Student: The target is the ribosomal silencing factor RsfS, from unclassified Bacillota.

Target sequence: MVRLVIHLLVNLEKLQAELPSTHHAKLAAAAALEKKADDVVLIDMSSVSIMADYFLVCSVHTEGHARGVREAIEESMETSELKLRRREGSDSSGWVLLDWGDIVVHIFRGSEREYYDLEGLWGDAPAVKVEDTRSGDAV

Starting nanobody, numbered sequentially along the chain: QVQLVESGGGLVRTGGSLRLSCAASGSSVIIKSAKWYRQAPGLQREWIATIIGPIFKQYASSVEGRFTGSRENEETVYLYLNNLEPEDTAVYYCEVRLSGYSGSYWGQGTQVTVSS

Predicted complex (target, then binder):
């Protein structure tokens, strides 16, 4: 876990200076990647919203995959002593939303991600695709 | 051609309730997301709510707890206004994004007037 977080955090160096919300966003992204979520994207909401600093958007393939990613993210945030404010959707739905205030996590399955297009809705906000550099090294 | 129509406004007493609707019409139109705004005379337009799909809902602090947005079908988004106060008097607008279309569409607005 620590080595994976370090690898992923190097990939995120271009995000804002280390505010608490930036640190938490990186931890959530690392948790999603550890559970093999696809197309993990962080959207910097701080310049376009007063309600959140980051959206994390990622894709999963199955209900069990959604559960695994959700549980990993929730555990990572709980370890950092963040209290979940709101959860919407279930692991069986195509869209799970987890709201910690400064960071909001969106876990999509199937075509729901492209259909709702949160990335396009806030297309003016800076966004970074977060990649697992360990996977690239292992090939 | 796509048309967007807000409705449901009217005159109501303090403490009353209204349901606003934002309906898209046209060939094969589906609302992906909606933002609600309001504008009182002489003031800037104020964002009050964002609804995306079935589960994403955000509200301005001035209305949180009193207003609830929902998308109950693909062509219509609602905004339920509860415990209305005179300060809620404004023209209410929706801005939507549609499946298969780029950019945003705005309605003409619907007047809400809250009497003391």

Tutor: All structures and binding changes here are computed predictions, not experimental observations.

Student: In the first trial, is the nanobody with G53→E and R97→N predicted to hold onto the target as well as before?

Tutor: No, less well, so the starting design remains the incumbent. The binder's G53 grazes target W95 and Y116, and its R97 rests against target L121. The variant has no reliable pose, but glutamate may crowd the aromatic rings, or the shorter asparagine may miss L121.

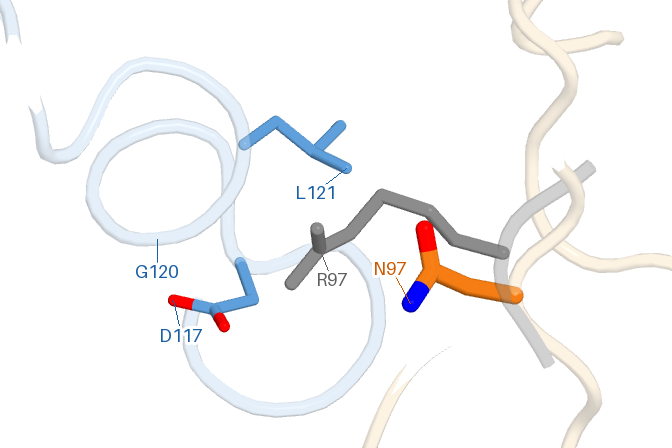
R97→N near target D117, G120 and L121, with the old side chain gray, the new one orange and target residues blue. Each close-up shows one of several predicted models, with close polar atoms joined by dashes; the description keeps to bonds found in a majority of the models.

Student: Do I52→V and F56→L, both in CDR2, enhance predicted binding?

Tutor: Yes, and this becomes the incumbent. V52 keeps target W95, Y116 and L118 but gives up L121 and W122. L56 meets target F55, W95, L97, H106 and W122, just as phenylalanine does, and binder I55 gains target L97. Smaller hydrophobic side chains may let the loop settle better, though neither can be credited alone.

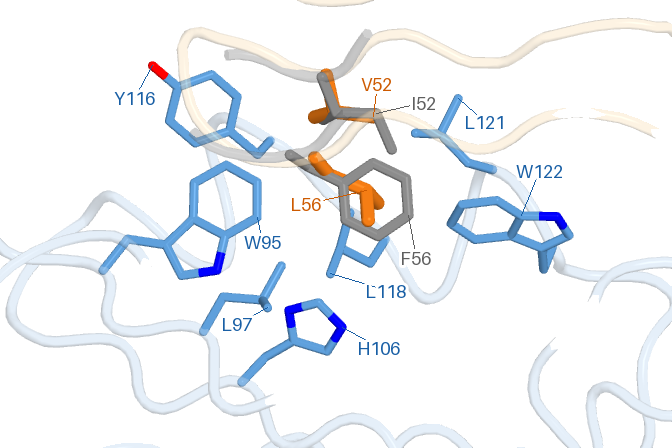
F56→L and I52→V among target W95, L97, H106, Y116 and W122.

Student: Is K32→R with S33→A and L56→I a gain-of-affinity combination?

Tutor: No, predicted affinity falls sharply, with no trustworthy pose. In the incumbent, K32 of CDR1 lies against target Y115 and hydrogen-bonds to its backbone, S33 skims target L121, and L56 sits in the hydrophobic patch. Arginine's broader tip or isoleucine's branching near the backbone could spoil the fit.

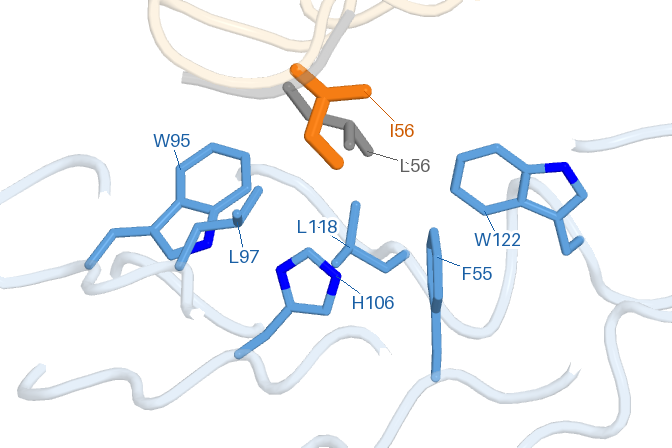
L56→I beside target F55, W95, L97, H106 and W122.

Student: How would you rate K32→Y with P54→I for affinity: positive, negative or null?

Tutor: Strongly negative, by prediction, and the binder's placement is uncertain. Tyrosine removes the amine that can bond to the target's Y115 backbone. P54 only brushes target Y116, but its ring may help shape CDR2.

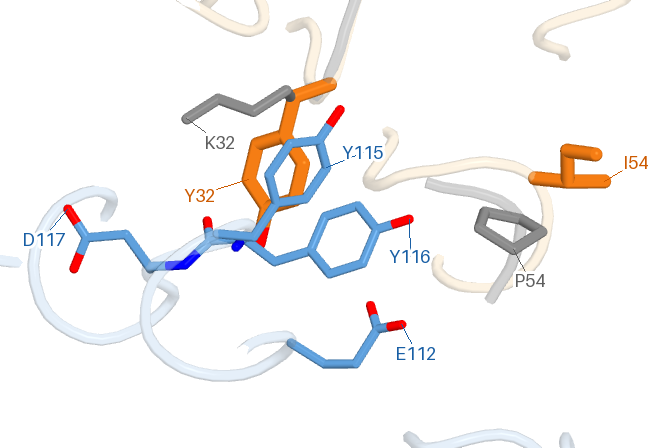
K32→Y and P54→I laid onto the incumbent's pose, near target E112, Y115, Y116 and D117.

Student: With T50→S, L56→G and S99→R, is the binder expected to keep its grip?

Tutor: No, it holds less well. S50 retains target W122, and R99 in CDR3 still meets target Y115, bonding to its backbone. G56, however, only grazes target W95 and L97, probably leaving a hollow. Binder K32 trades Y115 for a salt bridge with target D117, and I55 loses L97. New contacts from binder K35 and W47 to W122 apparently do not compensate.

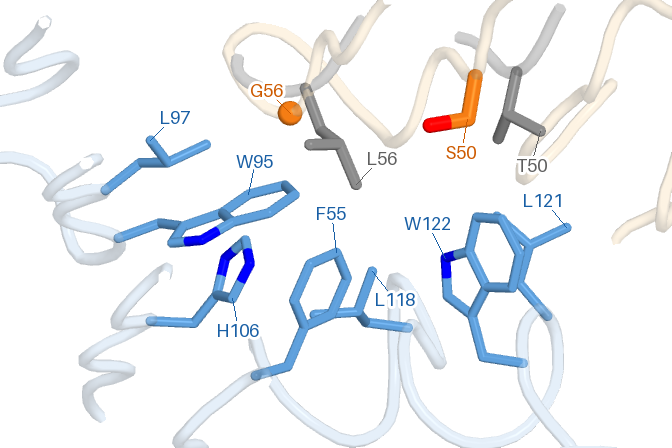
L56→G and T50→S near target F55, W95, L97, H106 and W122.

Student: Does S104→T enhance binding?

Tutor: No, predicted binding is essentially unaltered, and the incumbent stays. Neither residue at this CDR3 position makes steady contact with the target, so the extra methyl probably has little to act on.

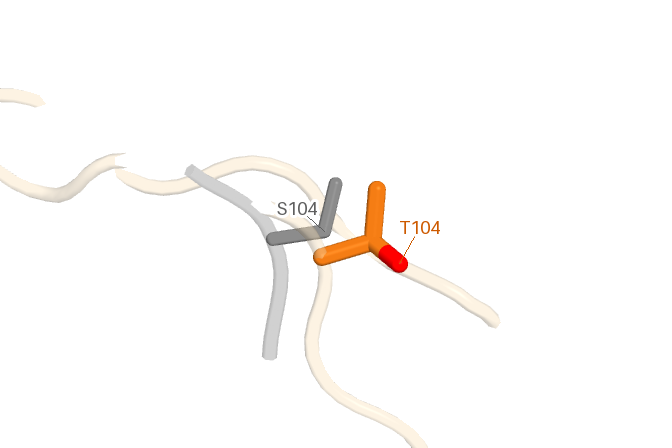
S104→T, with no target residue close enough to be drawn.

Student: Is K32→W a gain-of-affinity substitution?

Tutor: No, it greatly reduces computed affinity and leaves no dependable pose. As the only substitution, it shows that position 32 matters. A bulky indole seems a poor replacement for the slender, charged chain that reaches the target's Y115 backbone.

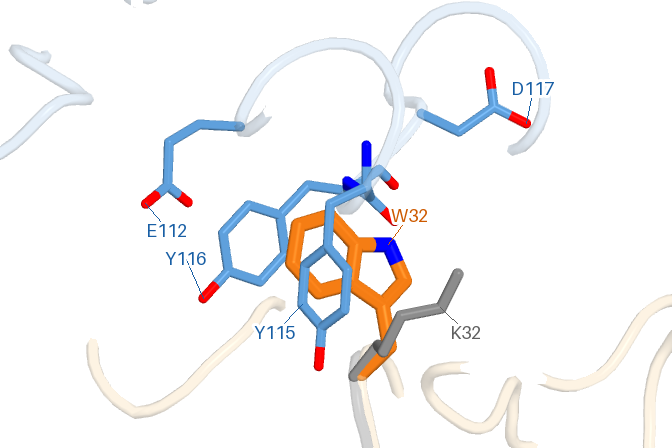
K32→W laid onto the incumbent's pose, near target E112, Y115, Y116 and D117.

Student: What rating do T50→W and V52→W get?

Tutor: Most likely negative, with a large predicted loss. Binder T50 already touches target W122, and V52 nestles against target W95, Y116 and L118. The modelled pose is unreliable, but two tryptophans plausibly overfill that space.

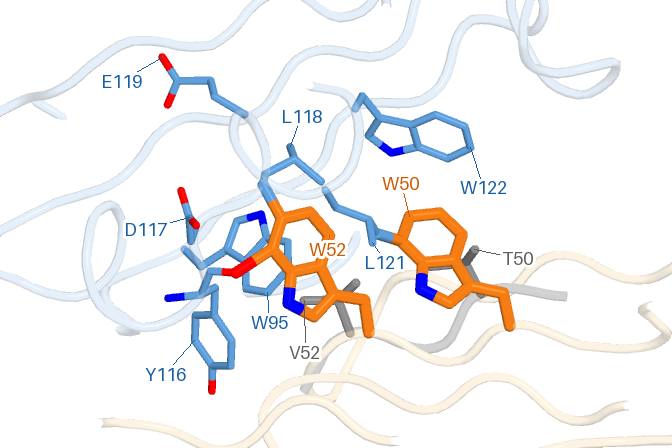
V52→W and T50→W near target W95, Y116, L118, L121 and W122.

Student: Does the Q58→M variant still hold on as well?

Tutor: Yes, and even better in the prediction, making it the incumbent. Glutamine at this CDR2 position touches target F55, while methionine also reaches M51 and W122. Replacing a polar amide with a flexible, nonpolar chain appears to suit these greasy neighbours.

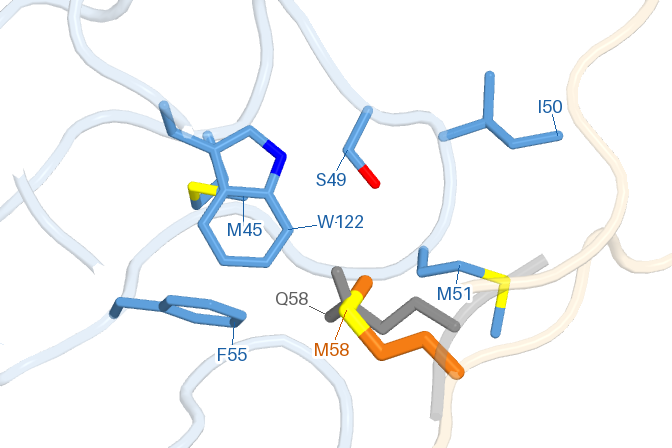
Q58→M beside target M51, F55 and W122.

Student: Do K35→F, G53→H and L56→Y enhance binding?

Tutor: No, predicted binding drops steeply, and no pose is convincing. Rings replace K35 against target L121, G53 beside target Y116, and L56 in the patch around target W95. Crowding is plausible, but the blame cannot be divided.

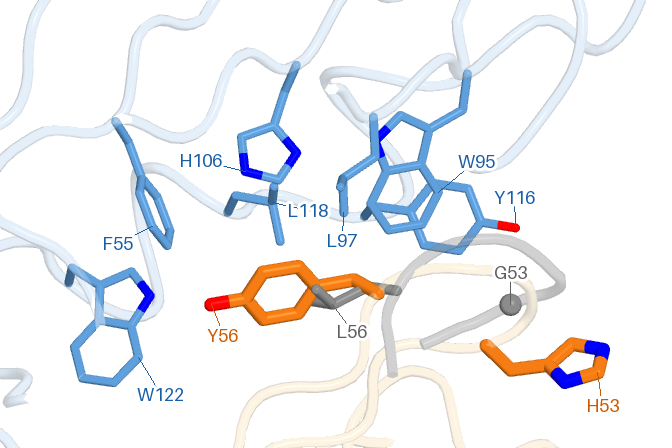
L56→Y and G53→H near target W95, L97, H106, Y116 and W122.

Student: Is S33→L with Y59→H a gain for affinity?

Tutor: No, it is a large predicted loss. L33 and H59 make fuller contact with target L121 and M51, respectively, than the residues they replace. However, binder T50 loses target W122 and binder R97 loses L121. The new contacts may displace better ones, though that hardly explains the size of the drop.

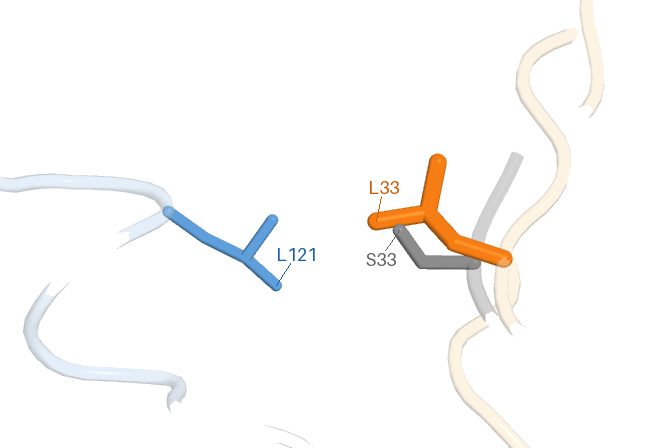
S33→L beside target L121.

Student: How do P54→M and L56→I rate?

Tutor: Markedly negative in the prediction, with no reliable placement. The binder loses its rigid proline near target Y116, and its side chain against target W95, L97 and H106 changes shape. Both positions also change in earlier losing trials, but neither substitution is tested alone.

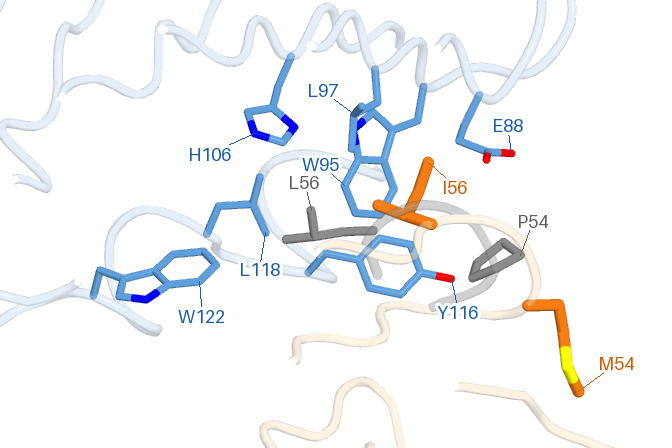
L56→I and P54→M near target W95, L97, H106 and Y116.

Student: With K35→L, L98→I and S99→A, does the binder hold on as well?

Tutor: Yes, it is predicted to hold better and becomes the incumbent. L35 keeps target L121, A99 keeps target Y115, and position 98 still has no steady contact. Binder W47 gains target I50, binder T50 gains M51, and M58 exchanges W122 for V104. Shedding a charge beside L121 may help, but the three share the credit.

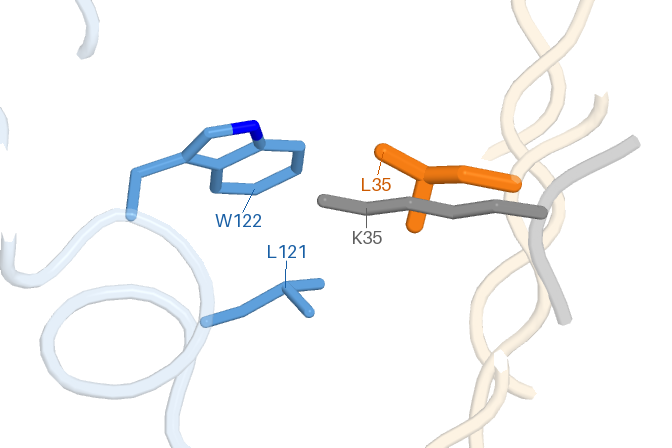
K35→L beside target L121 and W122.

Student: Does L56→Y alone enhance binding?

Tutor: No, it greatly reduces predicted binding. Leucine in this incumbent touches target W95, L97 and H106, and tyrosine adds F55 and W122. Yet binder T50, I55 and M58 lose target M51, L97 and V104, respectively. The larger side chain may push its neighbours away. Since the starting design accommodates phenylalanine, the hydroxyl may also be at fault.

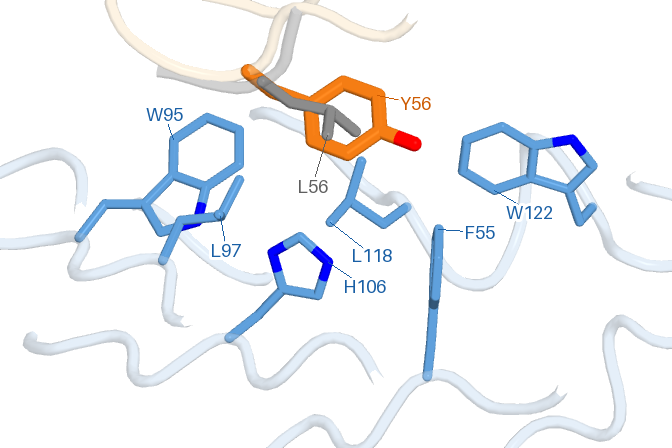
L56→Y among target F55, W95, L97, H106 and W122.

Student: Is K32→E a gain-of-affinity substitution?

Tutor: No, computed affinity falls a long way. Glutamate still touches target Y115 but loses the backbone hydrogen bond and the contact with Y116. A carboxylate cannot donate that bond, and nearby target E112 and D117 may repel it.

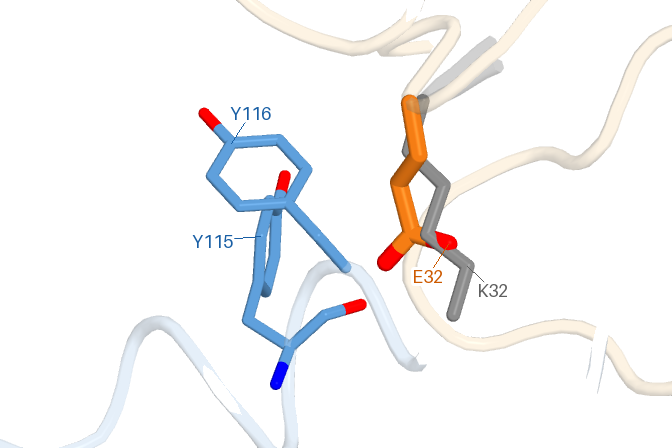
K32→E beside target Y115 and Y116.

Student: How would you rate P54→E, I55→L and K57→L?

Tutor: Heavily negative, as predicted, and the pose is in doubt. In the incumbent, P54 meets target Y116, I55 lies on target E88, W95 and L97, and K57 bonds through its backbone to target R86. Leucine could in principle keep that bond, so altered loop shape or a charge near Y116 may matter more.

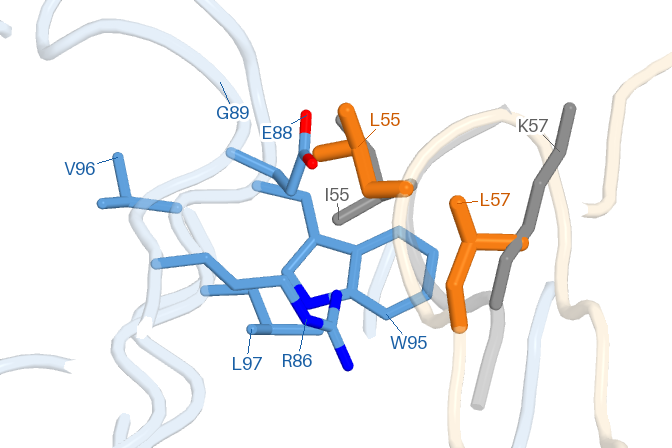
I55→L and K57→L near target R86, E88, W95 and L97.

Student: Which design is best overall?

Tutor: The incumbent carrying K35→L, I52→V, F56→L, Q58→M, L98→I and S99→A. It has a confidently modelled interface and is predicted to bind far better than the start.

Final sequence: QVQLVESGGGLVRTGGSLRLSCAASGSSVIIKSALWYRQAPGLQREWIATIVGPILKMYASSVEGRFTGSRENEETVYLYLNNLEPEDTAVYYCEVRIAGYSGSYWGQGTQVTVSS

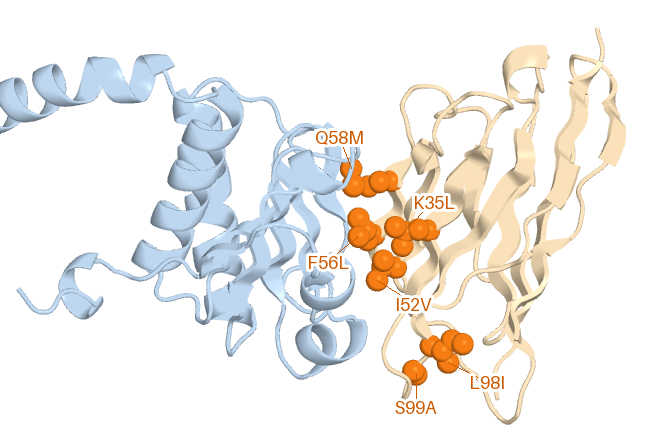
The final complex, target pale blue and binder pale orange, with side chains that differ from the start as orange spheres.

Student: What does this target want from a binder?

Tutor: The predictions favor moderately sized hydrophobic side chains in CDR2: V52, I55 and L56 around target W95, and M58 against target M51, F55 and V104. Binder W47 and T50 extend that surface over target I50, M51 and W122. Along the target's helical stretch, they favor lysine at 32, bonded to the Y115 backbone, with A99 against Y115 and L35 beside L121. The best design also bonds binder R97 to the target's G120 backbone and the K57 backbone to target R86, and pairs binder E64 with target R85.

They disfavor tryptophan or glutamate at binder position 32 and tyrosine at 56. On weaker evidence from combined substitutions, they also discourage bulk at 50, 52 and 53, replacing P54, and glycine or isoleucine at 56. A side chain that touches more of the target can still lower predicted affinity, perhaps by dislodging its neighbours.